Researcher: The target is a putative auto-transporter adhesin head GIN domain-containing protein from Pedobacter, possibly just one domain of it.

Target sequence: MKTAIKTLIATSLTAIVLTSSAFTTFAKEKAPMGTTTAVKFNKIVVTGNANVVLVQGNREDINSYDANSEEGTSVVQKGYTLYINSTDNSTIYVNVKDLQRIDASNTATVRTRGNFDLAVLQIFLKDDAKANVNAKVGSLYTDISGYSDLKLSGSSKEHALVKNDVSKLNLNDFVIAKL

Starting minibinder: GIAELLKALAELKKAGQEEALEELFHALFREIVKKEDEPDVTDEEQEEYFDAIDTAFAIFFGEDDDQ

Predicted complex (target, then binder):
Amino acid sequence: MKTAIKTLIATSLTAIVLTSSAFTTFAKEKAPMGTTTAVKFNKIVVTGNANVVLVQGNREDINSYDANSEEGTSVVQKGYTLYINSTDNSTIYVNVKDLQRIDASNTATVRTRGNFDLAVLQIFLKDDAKANVNAKVGSLYTDISGYSDLKLSGSSKEHALVKNDVSKLNLNDFVIAKL
Amino acid sequence: GIAELLKALAELKKAGQEEALEELFHALFREIVKKEDEPDVTDEEQEEYFDAIDTAFAIFFGEDDDQ
Repeated sequence: MKTAIKTLIATSLTAIVLTSSAFTTFAKEKAPMGTTTAVKFNKIVVTGNANVVLVQGNREDINSYDANSEEGTSVVQKGYTLYINSTDNSTIYVNVKDLQRIDASNTATVRTRGNFDLAVLQIFLKDDAKANVNAKVGSLYTDISGYSDLKLSGSSKEHALVKNDVSKLNLNDFVIAKL
Repeated sequence: GIAELLKALAELKKAGQEEALEELFHALFREIVKKEDEPDVTDEEQEEYFDAIDTAFAIFFGEDDDQ
């Protein structure tokens, strides 16, 4: 008969679970005294209305972040993923050298600063999130949905794109080496 | 698992089944994201997922699988 290759339909987009961390030490979550040592993270998930600036790291081969607001902003690392949520439009600066994934939702914004040269990068935008990403990428995967808005600058060797809704994609300053 | 999905991806590429290949490729990335976000992920697992992404792109974009 047929040996149908069944596509797994169980597409459960990973829900962001940031609220559970915010309740424990709201008044004591100040970490202005320098970088949290961290801890290898290479994936950034941004929710709420946070505005994140990803700053390419230079000499410090560690990933770190600065947060200047404590009341409406939560920053939690789980595994290799840094979760950033804001309800007060805070801007959070994240120093990162090895960036592999940007995930933004709600009304969050993400932009890069500096020259990123990455072997792989995944970008997932949904809801009304916006991102402005400048990078040279080997293998770039982008999935933008909802009314999200992505501007890419730089280049990639390979680019896979999923665009299922009325999202916006600006590639005017982006070079695709193939396809 | 991811290894099984990569094998299936390679089989679809060899068979020239482009619609199914594209669907599976995207399903693989959704699965990788779930795995990457597990709180107890190890360094070895992170490297495995990075390699899986690299392999998936090589299969999807033009690694020649001539028979």

Modeller: Every structure here, and every gain, loss or tie, is a computed estimate rather than a measurement.

Researcher: With I53L, would the binder hold the target more firmly?

Modeller: No, much less firmly, by prediction. Ile53, in the binder's third helix, rests against target Val120, whereas leucine only grazes target Gln122. The binder shifts, losing its Asp37 hydrogen bond to target Thr81 and its Val41 contact with target Tyr80. Both side chains are hydrophobic and equal in size, so shape probably matters here.

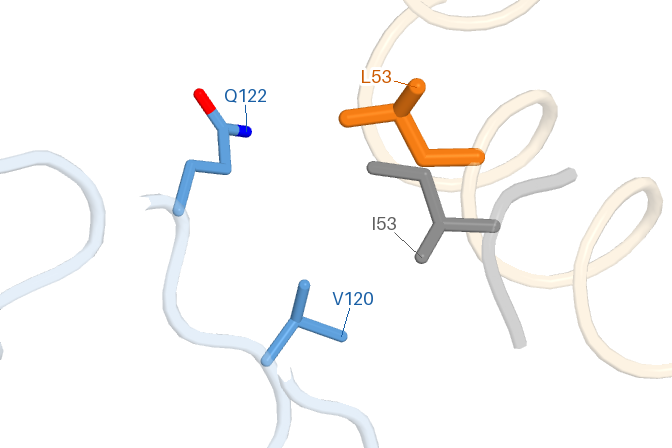
I53L near target Val120 and Gln122, with the old side chain gray, the new one orange and target residues blue. The close-ups each come from a single predicted structure, whose polar contacts are dashed; the discussion ignores those that don't recur across predictions.

Researcher: Is R30T+E36Q a poorer binder than the running best?

Modeller: Yes, it is predicted to be far poorer. Both positions lie in the second helix, and neither arginine nor threonine at 30 makes a lasting contact. Binder Glu36 lies against target Lys43, forms a salt bridge with Arg101 and hydrogen-bonds to Gln122. Glutamine stays against Lys43 but offers Arg101 only a neutral hydrogen bond and lets go of Gln122. The missing charge is a plausible cause, though the mutations aren't separated.

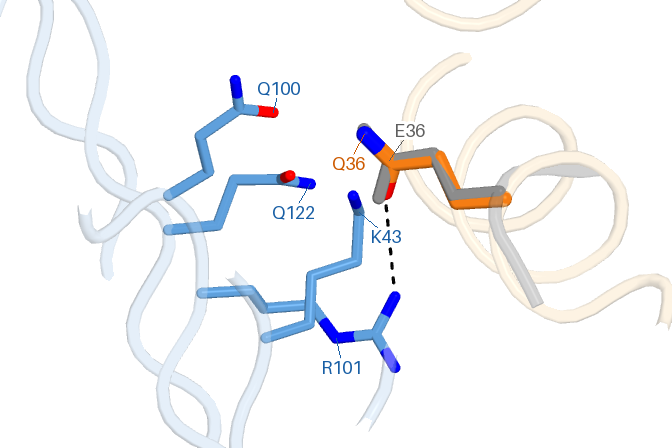
E36Q with target Lys43, Arg101 and Gln122, the old binder overlaid on the new pose.

Researcher: Tell me whether D37Y+V41W loses or gains affinity.

Modeller: It loses a great deal of predicted affinity. Binder Asp37, in the second helix, hydrogen-bonds to target Thr81 and pairs with Arg101, while Val41, in the following loop, touches target Tyr80. The mutant can't be placed reliably, so its contacts are unknown. Losing the acid or adding bulky rings could each be responsible.

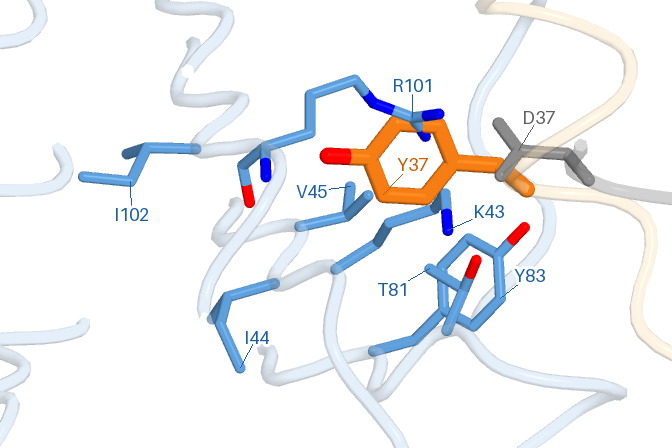
D37Y near target Thr81, Tyr83 and Arg101, with the mutant superimposed on the earlier pose.

Researcher: Would R30Q+K34M give a firmer hold?

Modeller: No, the computed hold is much weaker. Neither original second-helix residue engages the target consistently. Binder Gln30 now meets target Ile16, outside the main site, and Met34 brushes it. Meanwhile, binder Asp37 loses its hydrogen bond to target Thr81, and binder Asp43 its backbone bond to target Tyr80. Why these disappear is unclear, but residues without contacts aren't necessarily free to change.

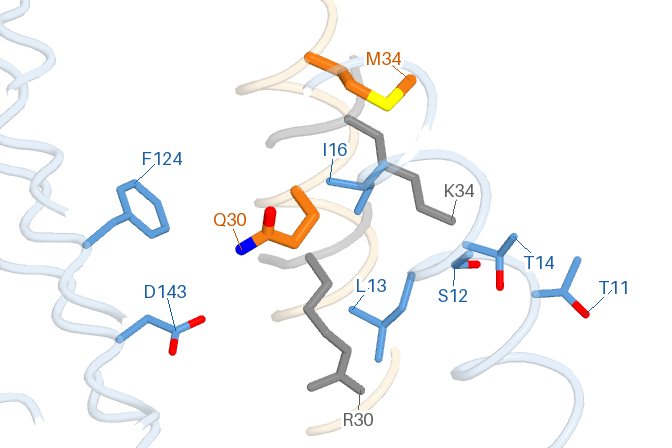
R30Q+K34M with target residues including Ile16, Phe124 and Asp143.

Researcher: Does E36Q+I53M bind more poorly than the running best?

Modeller: Yes, it is modelled as poorer. Binder Gln36 again trades the salt bridge with target Arg101 for a hydrogen bond. Met53, like leucine, leaves target Val120 and only skims Gln122. The binder's Asp37 bond to target Thr81 goes too, along with its Val41 contact and Asp43 backbone bond to target Tyr80. Either mutation could contribute.

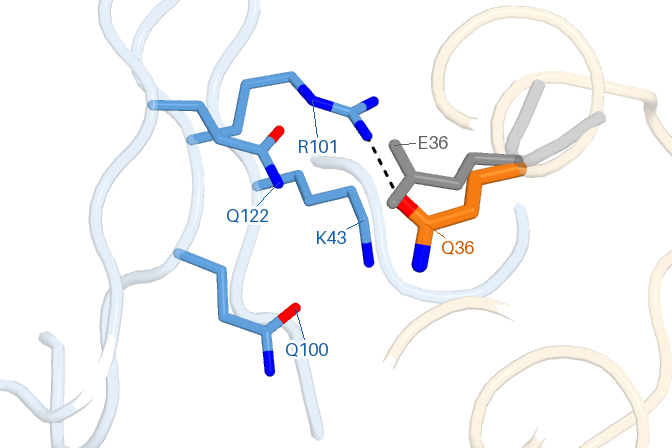
E36Q beside target Lys43, Arg101 and Gln122, with the old binder fitted to the new pose.

Researcher: Does E36M+D37F lose or gain affinity?

Modeller: The prediction is a large loss, with no dependable placement on the target. Both binder acids that pair with target Arg101 become hydrophobic, and neither replacement can reproduce their hydrogen bonds to target Gln122 and Thr81. I infer that this charged, polar patch needs polar partners.

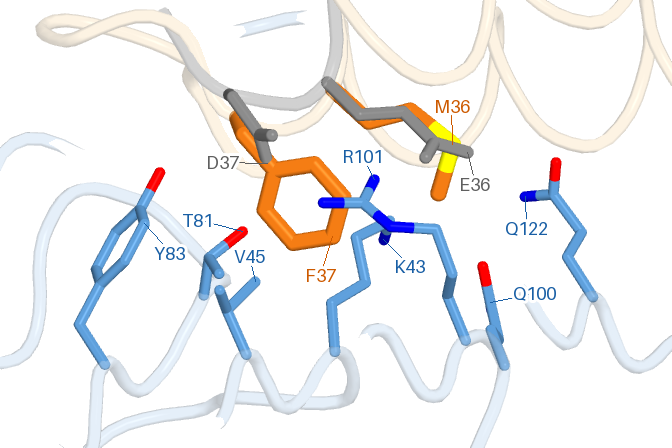
E36M+D37F near target Lys43, Thr81, Arg101 and Gln122, superimposed on the earlier pose.

Researcher: Would the binder hold on more firmly with Q46D+E47K?

Modeller: No, it is expected to hold far less firmly. In the third helix, binder Gln46 hydrogen-bonds to target Lys43 and lies against Tyr80, while binder Glu47 has no regular partner. The mutant's position is too uncertain to read. A new lysine near a positively charged target patch might be unfavorable, but this pair can't apportion blame.

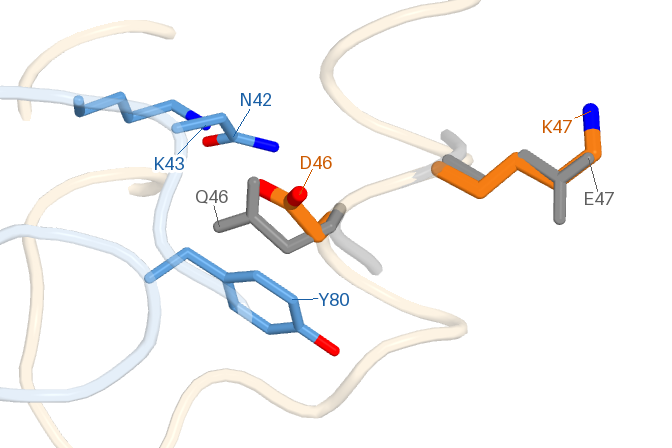
Q46D+E47K with target Asn42, Lys43 and Tyr80, shown on the earlier pose.

Researcher: Is F50K a poorer binder?

Modeller: Yes, far poorer in the predictions, and no trustworthy arrangement emerges. Binder Phe50, in the third helix, covers target Gln100 and Val120. Lysine replaces a broad nonpolar ring with a flexible, charged chain that is probably ill suited to covering valine.

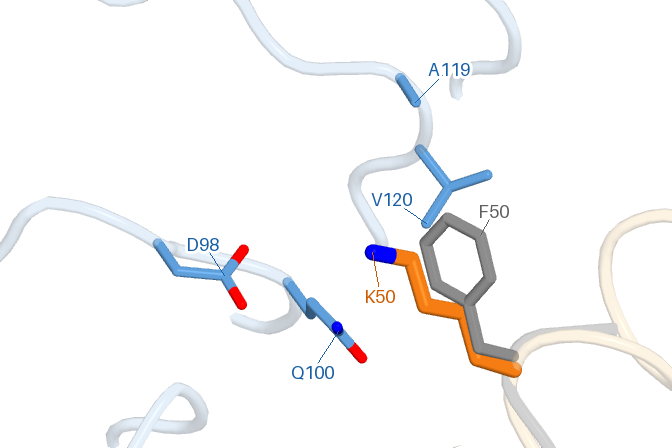
F50K near target Gln100, Ala119 and Val120, overlaid on the earlier pose.

Researcher: Which way does affinity move with E36K?

Modeller: Predicted affinity falls sharply. The binder adopts a different pose, where its Lys36 has left target Lys43, Arg101 and Gln122 and only glances off Ala160 and Leu161. Repulsion from the target's lysine and arginine is a likely reason. This single mutation supports the preference for an acid suggested by the glutamine and methionine mutants.

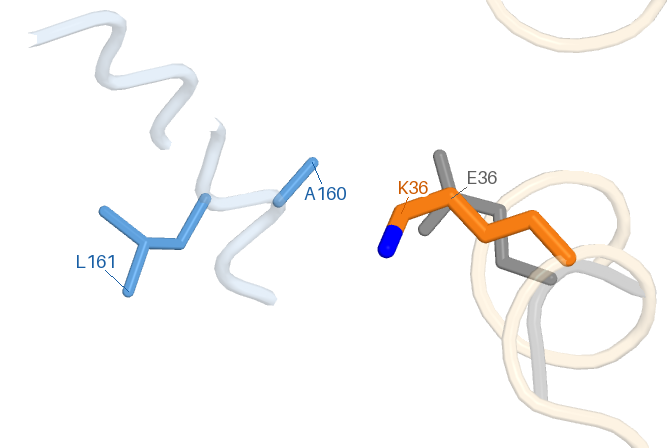
E36K with target Ala160 and Leu161, the old binder superimposed on the new pose.

Researcher: Would V41A tighten the hold?

Modeller: No, the modelled hold is much looser. Alanine in the binder's loop no longer reaches target Tyr80, the binder moves, and its Asp43 loses the backbone bond to that tyrosine. A new salt bridge between binder Glu36 and target Lys43 doesn't compensate. Valine may help seat the loop.

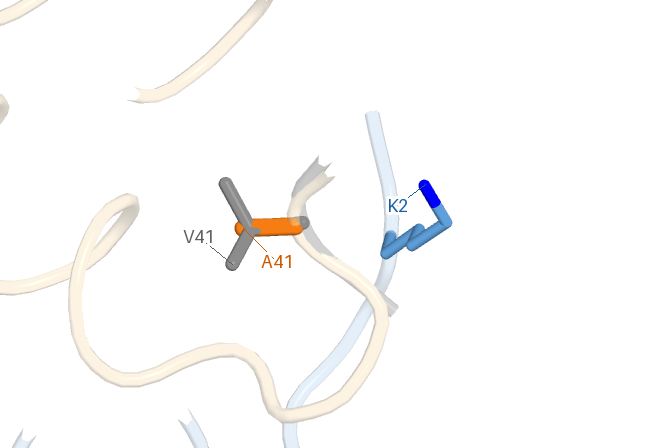
V41A with target Lys2, the old binder overlaid on the new pose.

Researcher: Is F29Y poorer than the running best?

Modeller: Yes, it is computed to bind more weakly. Binder Phe29, in the second helix, sits against target Gln122 and Tyr141. Tyrosine keeps those contacts and adds a hydrogen bond to Gln122. However, the pose moves, separating binder Val33, Asp37 and Val41 from target Arg101, Thr81 and Tyr80, respectively. Accommodating the longer side chain may cost more than the bond provides.

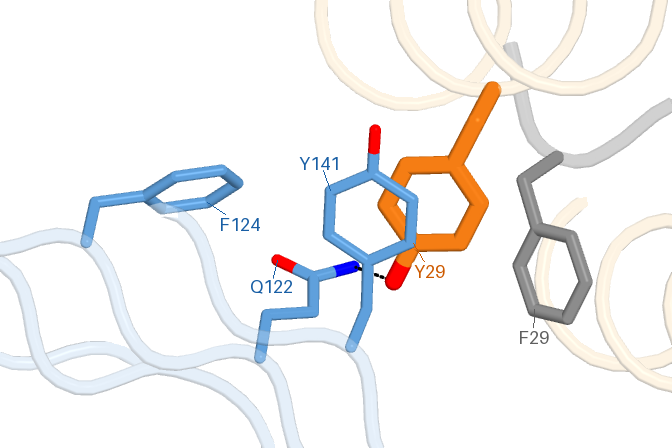
F29Y among target Gln122, Phe124 and Tyr141.

Researcher: Tell me whether R30H+E36Q gains or loses affinity.

Modeller: It loses predicted affinity. Binder His30 makes only faint contact with target Phe124, Tyr141 and Asp143. Binder Gln36 keeps target Lys43 and Gln122 but has no salt bridge to Arg101. The pose shifts, sacrificing the binder's Asp37 bond to target Thr81 and its Val41 contact and Asp43 backbone bond to target Tyr80. Every mutant containing E36Q has fared worse, though always with a second mutation.

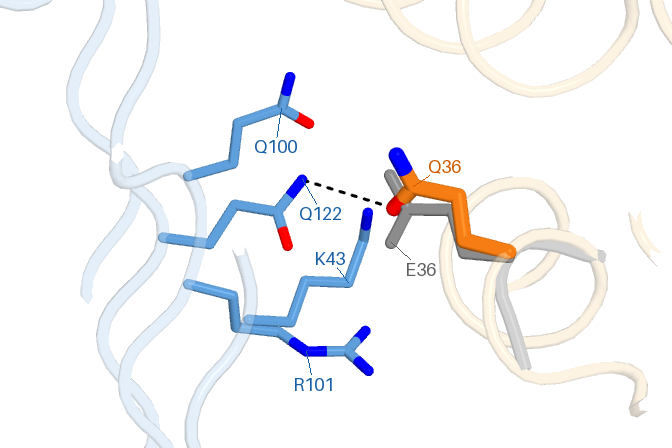
E36Q near target Lys43, Arg101 and Gln122, with the old binder aligned to the new pose.

Researcher: Would H26L make the binder hold more firmly?

Modeller: No, far less firmly, according to the prediction. Binder His26, in the second helix, hydrogen-bonds to target Tyr141 and nestles against it and Val162. The mutant has no reliable pose. Leucine could supply nonpolar contact, but it lacks the flat ring and the hydrogen bond, either of which may matter.

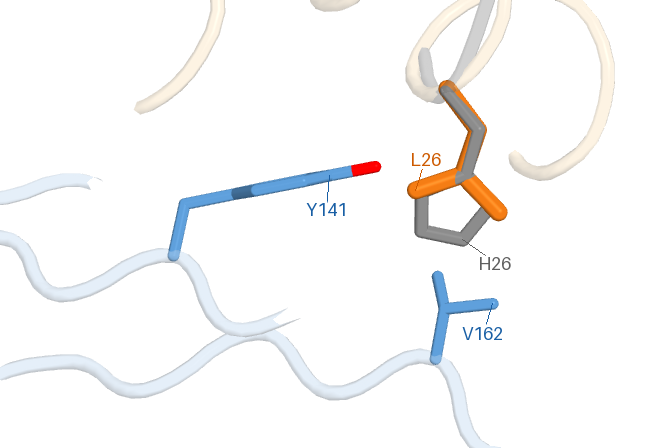
H26L beside target Tyr141 and Val162, placed on the earlier pose.

Researcher: Is F25H a poorer binder?

Modeller: Yes, it is expected to be much poorer, and where it would sit is uncertain. Binder Phe25, also in the second helix, lies against target Tyr141 and Ala160. Histidine keeps a ring but is smaller and more polar, which probably suits this nonpolar surface less well.

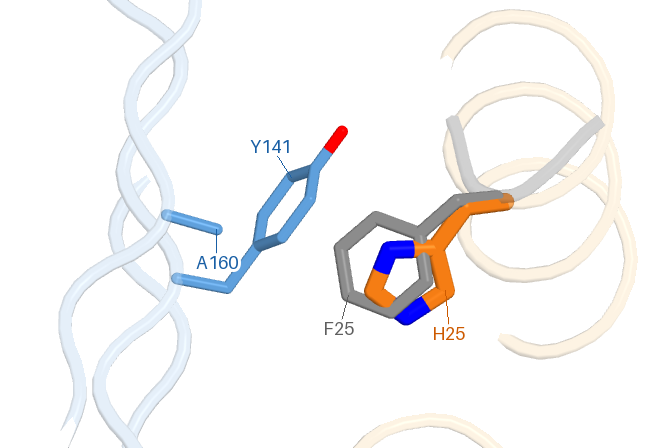
F25H beside target Tyr141 and Ala160, superimposed on the earlier pose.

Researcher: Does D43E lose or gain affinity?

Modeller: It gains predicted affinity and becomes the running best. Early in the third helix, binder Asp43 pairs with target Lys40 and hydrogen-bonds to Tyr80 through both backbone and side chain. Glutamate retains only the backbone bond in this model, while binder Ile53 gains contact with target Gln122. The longer acid may let the helix settle differently, but the contacts don't clearly explain the gain.

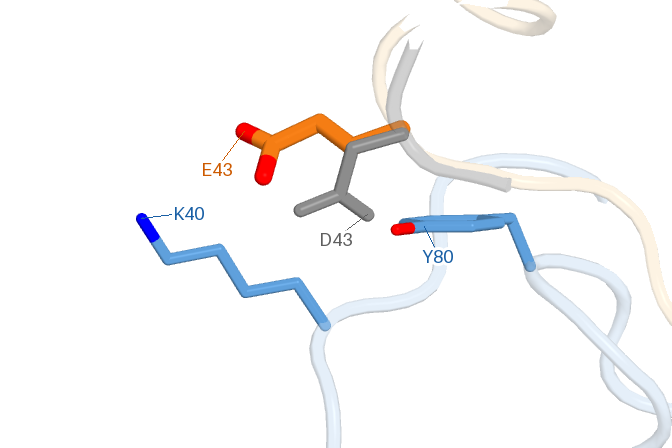
D43E with target Lys40 and Tyr80.

Researcher: Would adding Q46D to that design give a firmer hold?

Modeller: Yes, a firmer one is predicted, so it is carried forward with D43E. Binder Asp46 stays against target Tyr80, turns glutamine's hydrogen bond with Lys43 into a salt bridge, and adds a hydrogen bond to Asn42. Binder Asp37 also gains a bond to target Tyr83. An acid seems to complement this positive patch. That casts suspicion on E47K in the earlier pair, although that mutant also lacked D43E.

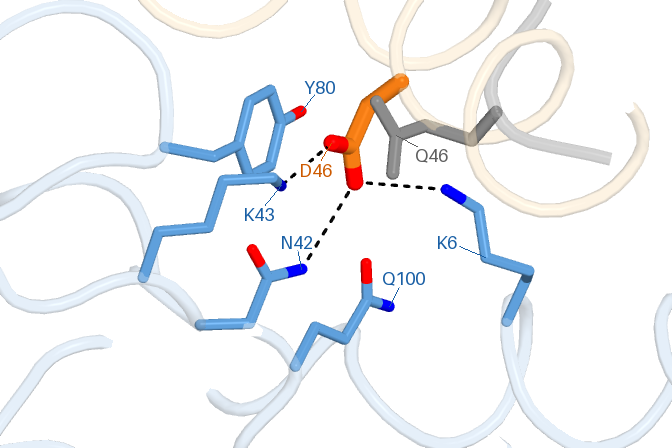
Q46D with target Asn42, Lys43 and Tyr80.

Researcher: Is F29N+E63R a poorer binder than the running best?

Modeller: No, it is predicted to be better, and both mutations are kept. Binder Asn29 still touches target Tyr141 and replaces phenylalanine's packing against Gln122 with a hydrogen bond, from a much shorter side chain than tyrosine. In the binder's tail loop, Glu63 had no stable partner, but arginine hydrogen-bonds to target Ser139 and forms a salt bridge with Glu158. Binder Glu36, Phe50 and Phe57 lose contacts with target Gln122, Ala119 and Glu158, respectively. The new polar contacts may outweigh those losses, but neither mutation can be credited alone.

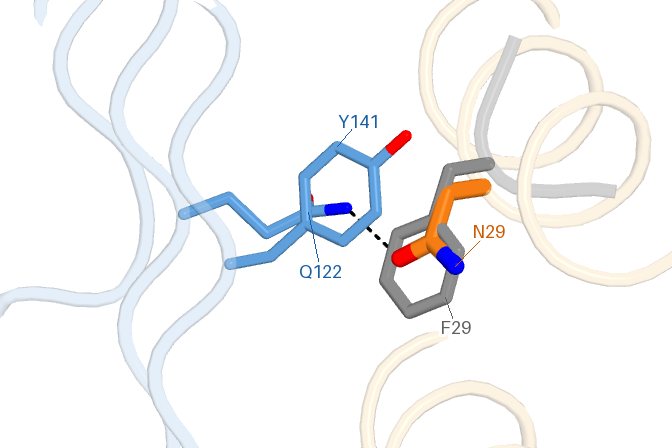
F29N with target Gln122 and Tyr141.

Researcher: Which design is best overall?

Modeller: The one carrying F29N+D43E+Q46D+E63R, predicted to bind far better than the start, with a confidently modelled interface. In this complex, binder Glu43 does form a salt bridge with target Lys40 and rests against Tyr80.

Final sequence: GIAELLKALAELKKAGQEEALEELFHALNREIVKKEDEPDVTEEEDEEYFDAIDTAFAIFFGRDDDQ

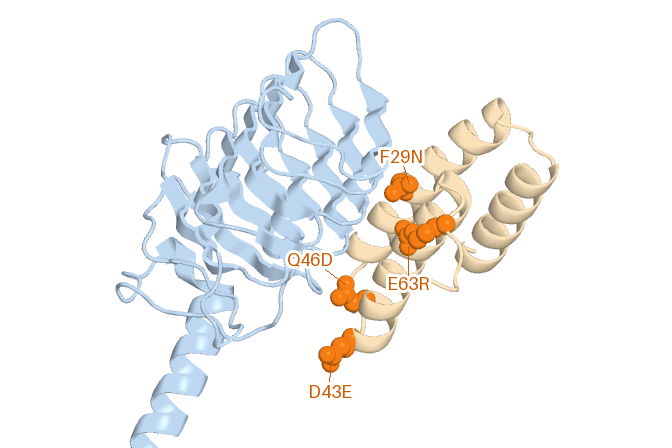
The whole final complex, with the target pale blue, the binder pale orange and side chains that differ from the start as orange spheres.

Researcher: What does this target want from a binder?

Modeller: The predictions favor acids at binder positions 36, 37, 43 and 46, facing the target's Lys40, Lys43 and Arg101, with glutamate preferred at 43. Beside them, they favor nonpolar coverage: binder Phe25 against target Tyr141 and Ala160, and binder Phe50 and Ile53 over target Val120. Binder His26 contributes a ring and a hydrogen bond at target Tyr141. Binder Val33, Phe57 and Phe61 also provide packing, though no alternatives were tried. At target Gln122 and Glu158, binder Asn29 and Arg63 are favored as a pair.

The predictions argue against reversing the charge at binder position 36, replacing the acids at 36 and 37 with hydrophobic residues, making 25 or 50 more polar, placing leucine at 26 or 53, and shrinking Val41. They also disfavor adding a bond that displaces the rest of the binder, as tyrosine at 29 appears to do.